The target is a type-4 uracil-DNA glycosylase from Zymomonas: MSDNSWGQLKDSLQHCTCCTLYQKATQVVGGEGRKDSPVIFVGEQPGDQEDLAGRPFVGPAGKVFDEILASLEWPREEIYLTNAVKHFKYQMRGRRRIHQTPDVEEVDSCRIWLKAEWRLLRPRLTVALGATAVLSLTGKKQTLSSLRGRILMLKDVAPFIVTYHPSYVLRQPTEEGREKAYHAIQSDLKMAKDFLEKSE

Our starting binder is a 75-residue minibinder: DDSEFERELQMFKGLLDIIKFLKRDSSDEEREWFKKEFIRQIAKVLRRMERRKDENRDSVRQIIRLAIEMLEILA

Computed backbone of the complex, before any changes:
Amino acid sequence: MSDNSWGQLKDSLQHCTCCTLYQKATQVVGGEGRKDSPVIFVGEQPGDQEDLAGRPFVGPAGKVFDEILASLEWPREEIYLTNAVKHFKYQMRGRRRIHQTPDVEEVDSCRIWLKAEWRLLRPRLTVALGATAVLSLTGKKQTLSSLRGRILMLKDVAPFIVTYHPSYVLRQPTEEGREKAYHAIQSDLKMAKDFLEKSE
Amino acid sequence: DDSEFERELQMFKGLLDIIKFLKRDSSDEEREWFKKEFIRQIAKVLRRMERRKDENRDSVRQIIRLAIEMLEILA
């Protein structure tokens, strides 16, 4: 039996006007992956390449994410991957579309889609990739360094893990900084994979 | 614009159908959350229509009917 609810989510999201970001974005970018995945990964928003392709995590940060998953022998097709905000927010700088961090109102307006994804997926673990994902999931802005490196409880009943967004690796000014950021994310995702293997 | 309204209407109908599906396993707290968020989104659409001075009364009635249907489903 097909679950018509995922189709309804996809169709409904295509017409989203919950905030103003749809006006300038090329298209909405929904989540993708296995609909019975035990884990949901939540990023921030589509970037330039994601906006054009209509798929999450296909640009430079997505490649970093893929490298980390590969290093953990964790196939991307085994997870469900989405963003807190479903439309690319940017401003022009010459001909380039420069990413802009979603504000609280934009995150709030988009949260209904993440909630629907979460309820349809029924994951055993939620992984927040960056501060925007934490804001969407918890309702609070929080410092990532104080939250990462351990398993937390979302609303006292749902395990979740917080780590840096993969773009943080790319933004480090030194190779040492990039390696440290990469290994922090890798360590947090290792913990996520181990959690899922133990709770099977 | 009638085409933008039609998109918004299809969005809300889809959300309503998803929430109908989810309600059978929903807690009272979760049902209240969906109710509040659905109404909040409808209110935003209605204010956007008001600001554009786009007074299609049939469009406003259709949006309000969806809000009423949500309240009945989650009652």
């Amino acid at each position: 039996m097909s679950d018509n609810s995922w189709g309804q989510l996809k169709d409904s999201l295509q017409h989203c006007t919950c905030c103003t970001l749809y006006q300038k974005a090329t298209q909405v970018v929904g989540g993708e992956g296995r609909k019975d995945s035990p884990v949901i990964f939540v990023g921030e928003q589509p970037g330039d390449q994601e906006d054009l392709a209509g798929r999450p995590f296909v640009g430079p940060a997505g490649k970093v994410f893929d490298e980390i998953l590969a290093s953990l022998e964790w196939p991307r097709e085994e997870i469900y991957l989405t963003n807190a905000v479903k439309h690319f927010k940017y401003q022009m700088r010459g001909r380039r579309r420069i990413h802009q961090t979603p504000d609280v109102e934009e995150v709030d307006s988009c949260r209904i889609w993440l909630k629907a994804e979460w309820r349809l997926l029924r994951p055993r673990l939620t992984v927040a990739l960056g501060a925007t994902a934490v804001l969407s999931l918890t309702g609070k802005k929080q410092t990532l360094s104080s939250l990462r490196g351990r398993i937390l409880m979302l609303k006292d009943v749902a395990p979740f893990i917080v780590t840096y967004h993969p773009s943080y690796v790319l933004r480090q000014p030194t190779e040492e900084g990039r390696e440290k950021a990469y290994h922090a994310i890798q360590s947090d995702l290792k913990m996520a994979k181990d959690f899922l293997e133990k709770s099977e | 614009d009638d085409s933008e309204f039609e998109r918004e209407l299809q969005m809300f109908k889809g959300l309503l159908d998803i929430i109908k599906f989810l309600k059978r396993d929903s807690s009272d707290e979760e049902r209240e959350w969906f109710k509040k968020e659905f109404i909040r989104q409808i209110a935003k659409v209605l204010r956007r229509m008001e600001r554009r001075k786009d007074e299609n009364r049939d469009s406003v009635r259709q949006i309000i009917r969806l809000a009423i249907e949500m309240l009945e489903i989650l009652a």

Let's look at the site. One side holds the target's S5, Q8, L9 and H15, running into a loop from C16 to T20 and on to Y22. The other is a helical stretch from E105 to L120, where I112 and W113 sit among charged residues. The binder covers this surface with two helices and their connecting loop.

All the structures here are computed, and every gain, loss or tie is an estimate rather than a measurement. We compare each trial with the baseline, the best design so far.

## Trial 1: L15T

We begin with L15T, and the resulting binder is predicted to hold the target far more loosely than the baseline. In the binder's first helix, L15 rests against the target's I112 and W113. Threonine is shorter and more polar, probably a poor match for that greasy patch. The variant has no reliable pose, so we set it aside.

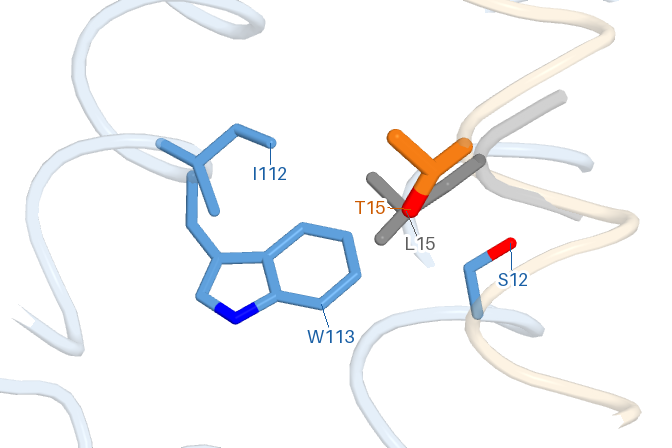
L15T near the target's S12, I112 and W113, with the old side chain gray, the new one orange and target residues blue. In every panel, a dashed line is a polar contact in that particular model; only those that persist from model to model count as bonds in the text.

## Trial 2: L15P

Next comes L15P, and the computed verdict is strongly destabilizing for binding. Again, no trustworthy pose emerges. Like threonine, proline presumably cannot match leucine's reach toward the target's I112 and W113, and it also tends to break helices. L15 stays.

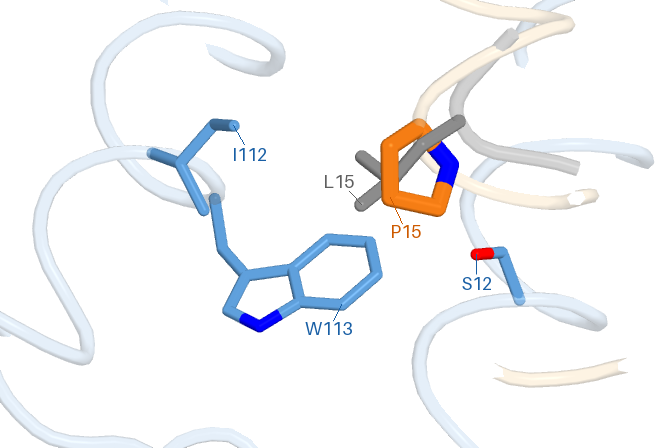
L15P, laid onto the earlier design's pose, near the target's S12, I112 and W113.

## Trial 3: I18N

With I18N in place, the binder is expected to bind far more loosely. One helical turn along, the binder's I18 lies against the target's Q8 and L9. Asparagine leaves the pose uncertain, plausibly because it puts a polar amide where hydrocarbon packing is needed. We keep isoleucine.

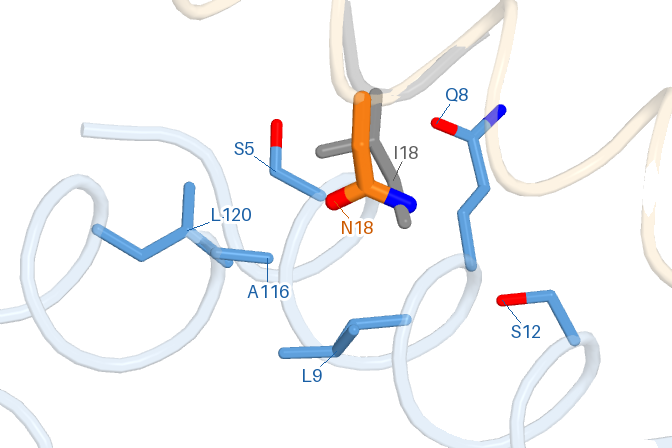
I18N among the target's S5, Q8, L9, S12, A116 and L120.

## Trial 4: F38A

For this binder, F38A hinders predicted binding. This second-helix position only grazes the target's I112 with either residue. Yet the binder's L15 loses its packing on I112, amid other shifts. Perhaps the ring supports the binder's own structure and so positions its neighbours. F38 remains.

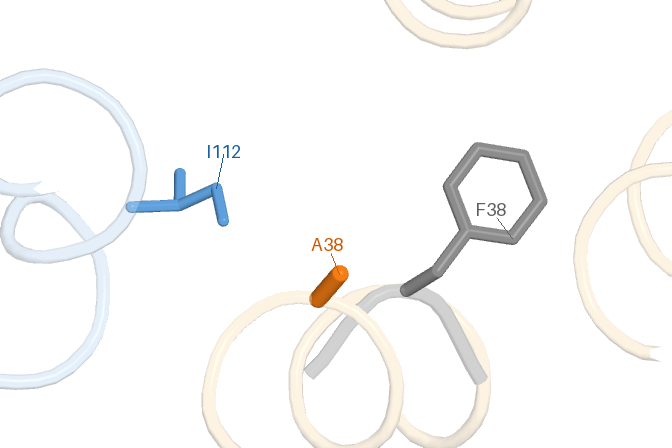
F38A beside the target's I112.

## Trial 5: E4D

Now we evaluate E4D, and the modelled binding is about as tight as the baseline's. Early in the first helix, E4 hydrogen-bonds to the target's Y22, whereas the shorter aspartate hardly reaches it. That bond seems to contribute little here. The baseline stands.

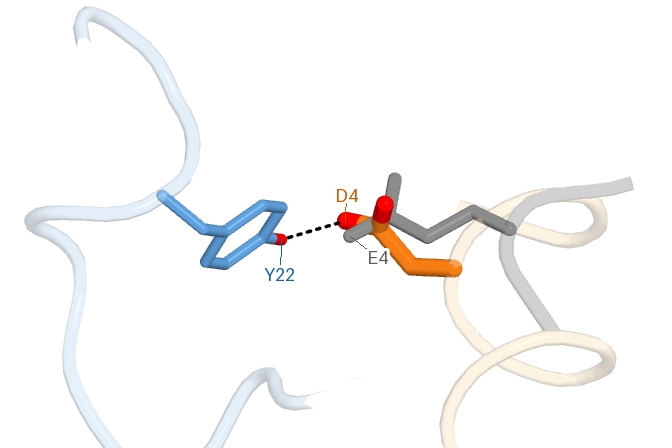
E4D beside the target's Y22.

## Trial 6: E8S

The replacement is E8S, and the prediction is strongly stabilizing for binding. The binder's E8, in the first helix, both packs against the target's T17 and hydrogen-bonds to it. Serine keeps just the hydrogen bond. Elsewhere, the binder's R7 gains packing on Y22 and its E37 on I112, while its E30 loses hold of K115. A small, uncharged partner for T17 may let the helix settle more comfortably. E8S enters the baseline.

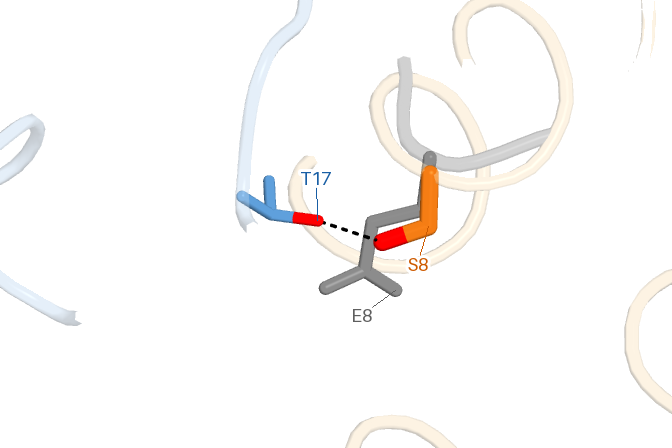
E8S beside the target's T17.

## Trial 7: L22M

Once we introduce L22M, the binder is predicted to bind more loosely. Near the end of the first helix, L22 packs against the target's R119 and L120. Methionine retains only R119, and the binder's S26 loses its hydrogen bond to that arginine. Branched leucine seems to fit this spot better than a flexible, linear chain, so we keep it.

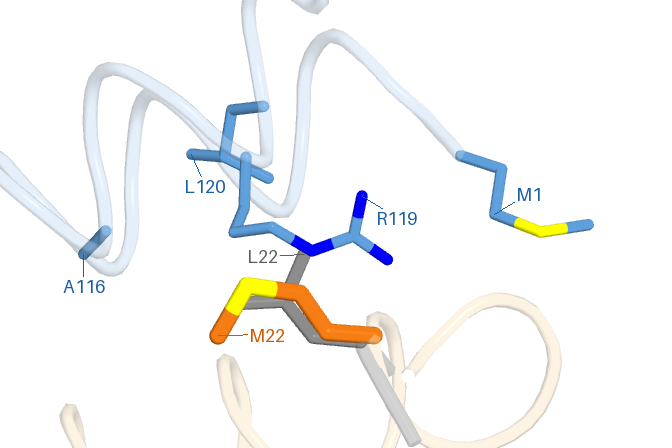
L22M among the target's M1, A116, R119 and L120.

## Trial 8: E37W

E37W is roughly neutral for computed binding. In the second helix, E37 touches the target's I112. Tryptophan also reaches C18 and S109, and hydrogen-bonds to the backbone of D108 and S109. But the binder's F21, L22 and F34 lose packing on S5, L120 and K115, respectively. The gains and losses may simply cancel, and we leave the baseline alone.

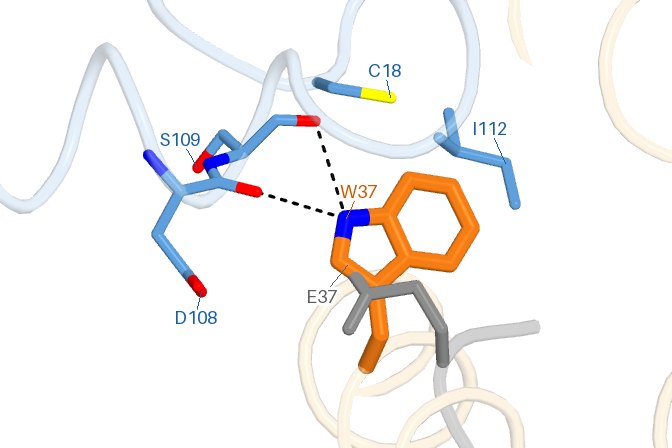
E37W among the target's C18, D108, S109 and I112.

## Trial 9: E37A

At the same position we try E37A, and the result is a tighter predicted binder than the baseline. Alanine still touches the target's I112. Further along the helix, the binder's Q41 now packs on S109 and hydrogen-bonds to the backbone of C18, and its K44 forms a salt bridge with D108. Removing a negative charge near D108 may help, provided we don't add bulk as tryptophan does. E37A joins E8S in the baseline.

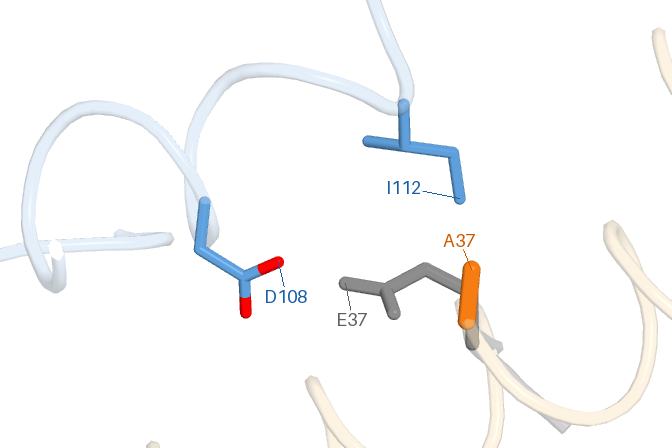
E37A near the target's D108 and I112.

## Trial 10: Q41H

For Q41H, the computed verdict is destabilizing for binding. Histidine keeps glutamine's packing on the target's C18 and S109 and adds I112, but its hydrogen bond goes to the backbone of S109 instead of C18. The binder also loses K44's salt bridge to D108 and R48's packing on T20. Glutamine's flexible amide appears to seat the second helix better, and it stays.

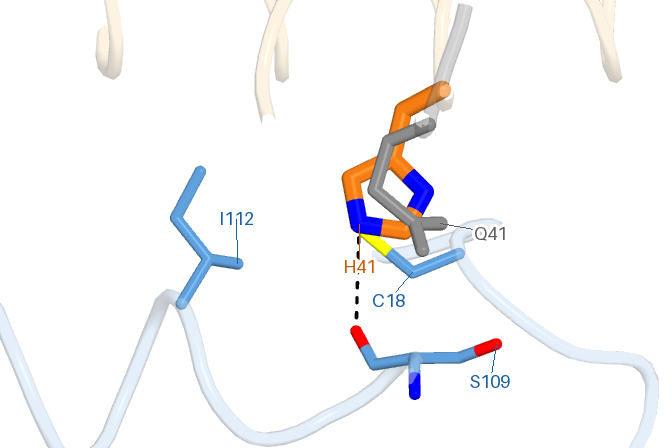
Q41H among the target's C18, S109 and I112.

## Trial 11: R52S

When it carries R52S, the binder is expected to grip the target more loosely. Neither residue at this binder loop position makes lasting contact with the target. Distant interactions shift, including some at the target's Y22 and R119, but the contacts don't explain why. We retain R52.

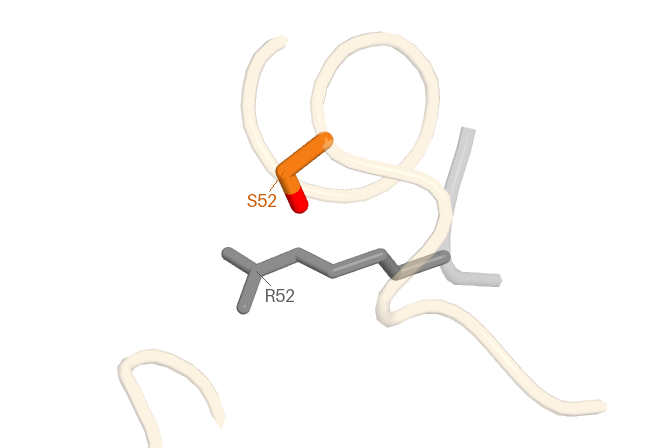
R52S, with the old binder laid onto the new pose and no target residue close enough to draw.

## Trial 12: E4D

On our updated baseline, E4D makes little difference to predicted binding. This time both acids pack against the target's Y22 and hydrogen-bond to it. Side-chain length again seems unimportant, and E4 remains.

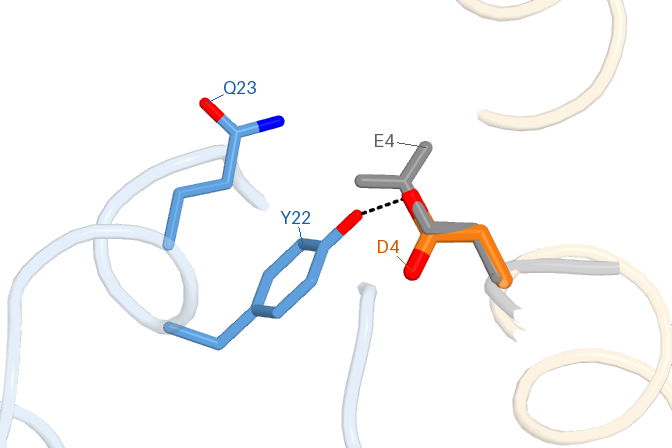
E4D near the target's Y22 and Q23.

## Trial 13: A37V

Here we test A37V, and the modelled binder is looser than the baseline. Both residues touch the target's I112. With valine, however, the binder's Q41 loses its bond to the backbone of C18, and its D25 and F34 lose contacts with R119. Valine is uncharged too, so the likely trouble is its branched bulk or weaker preference for helices. We stay with alanine.

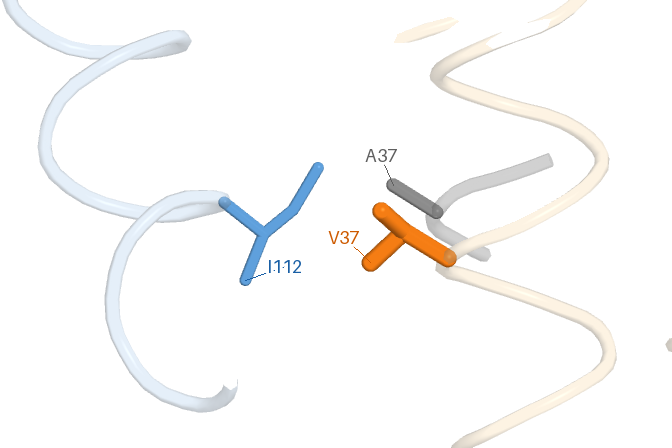
A37V beside the target's I112.

## Trial 14: R40K

Our next replacement, R40K, is predicted to destabilize binding. From the second helix, either residue forms a salt bridge with the target's D108. Further away, the binder's E4 lets go of Y22 and its D25 loses a backbone hydrogen bond with R119. Arginine's broad charged group may hold the pose better, although the local contacts don't settle this. R40 stays.

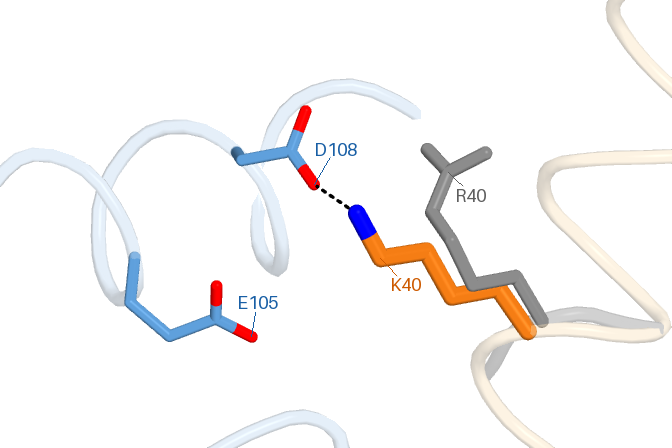
R40K near the target's E105 and D108.

## Trial 15: D17K

With D17K, the binder is expected to bind much as before. In the first helix, D17 only brushes the target's Q8, while the longer lysine packs against it. This position apparently tolerates either charge, and the baseline is unchanged.

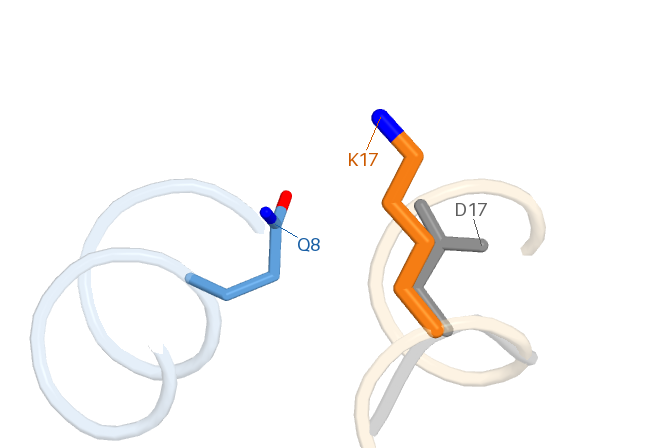
D17K beside the target's Q8.

## Trial 16: E4F

For this binder, E4F hinders computed binding. Phenylalanine gives up glutamate's packing and hydrogen bond with the target's Y22 and leans on T17 instead. The binder's A37 also loses I112, and its D25 and F34 lose R119. Since aspartate is tolerated even when it scarcely touches Y22, the bulky, nonpolar ring is a likelier cause than the missing bond. We keep E4.

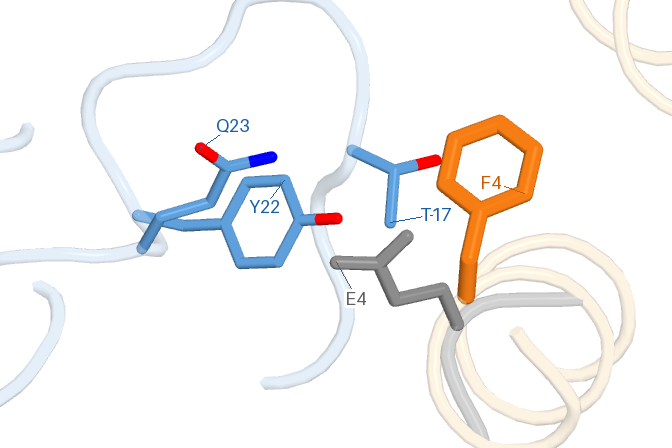
E4F near the target's T17, Y22 and Q23.

## What this target wants

The best design overall is E8S+E37A, with a confidently modelled interface and far tighter predicted binding than the start: DDSEFERSLQMFKGLLDIIKFLKRDSSDEEREWFKKAFIRQIAKVLRRMERRKDENRDSVRQIIRLAIEMLEILA

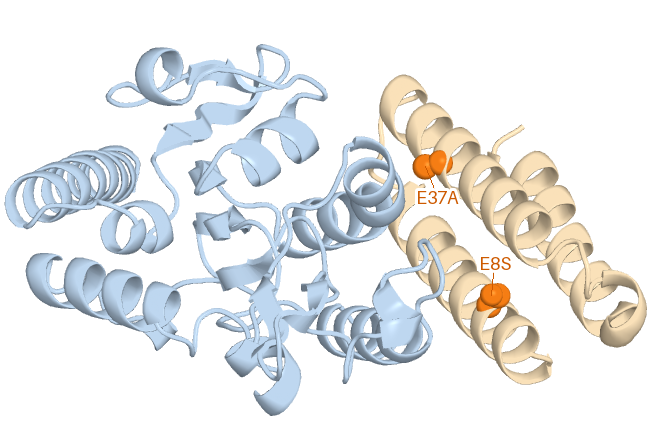
The whole final complex, with the target pale blue, the binder pale orange and side chains that differ from the start as orange spheres.

So what do the predictions favor? First, branched hydrophobic residues along the binder's first helix: L15 against the target's I112 and W113, I18 against Q8 and L9, and L22 against R119 and L120. The binder's M11, F21, W33 and F34 extend this packing, though we have not varied them.

Second, they favor small residues in two places, serine at binder position 8 to hydrogen-bond with the target's T17, and alanine at 37 against I112. Nearby, they prefer the binder's Q41 for the backbone of C18 and its R40 for D108. F38 and R52 are worth keeping despite little or no direct contact, while position 4 accepts either acid and position 17 either aspartate or lysine.

The predictions argue against polar residues at binder positions 15 and 18, proline at 15, methionine at 22, valine at 37 and phenylalanine at 4. Extra local contacts, as tryptophan at 37 and histidine at 41 suggest, need not improve predicted binding when the rest of the interface gives way.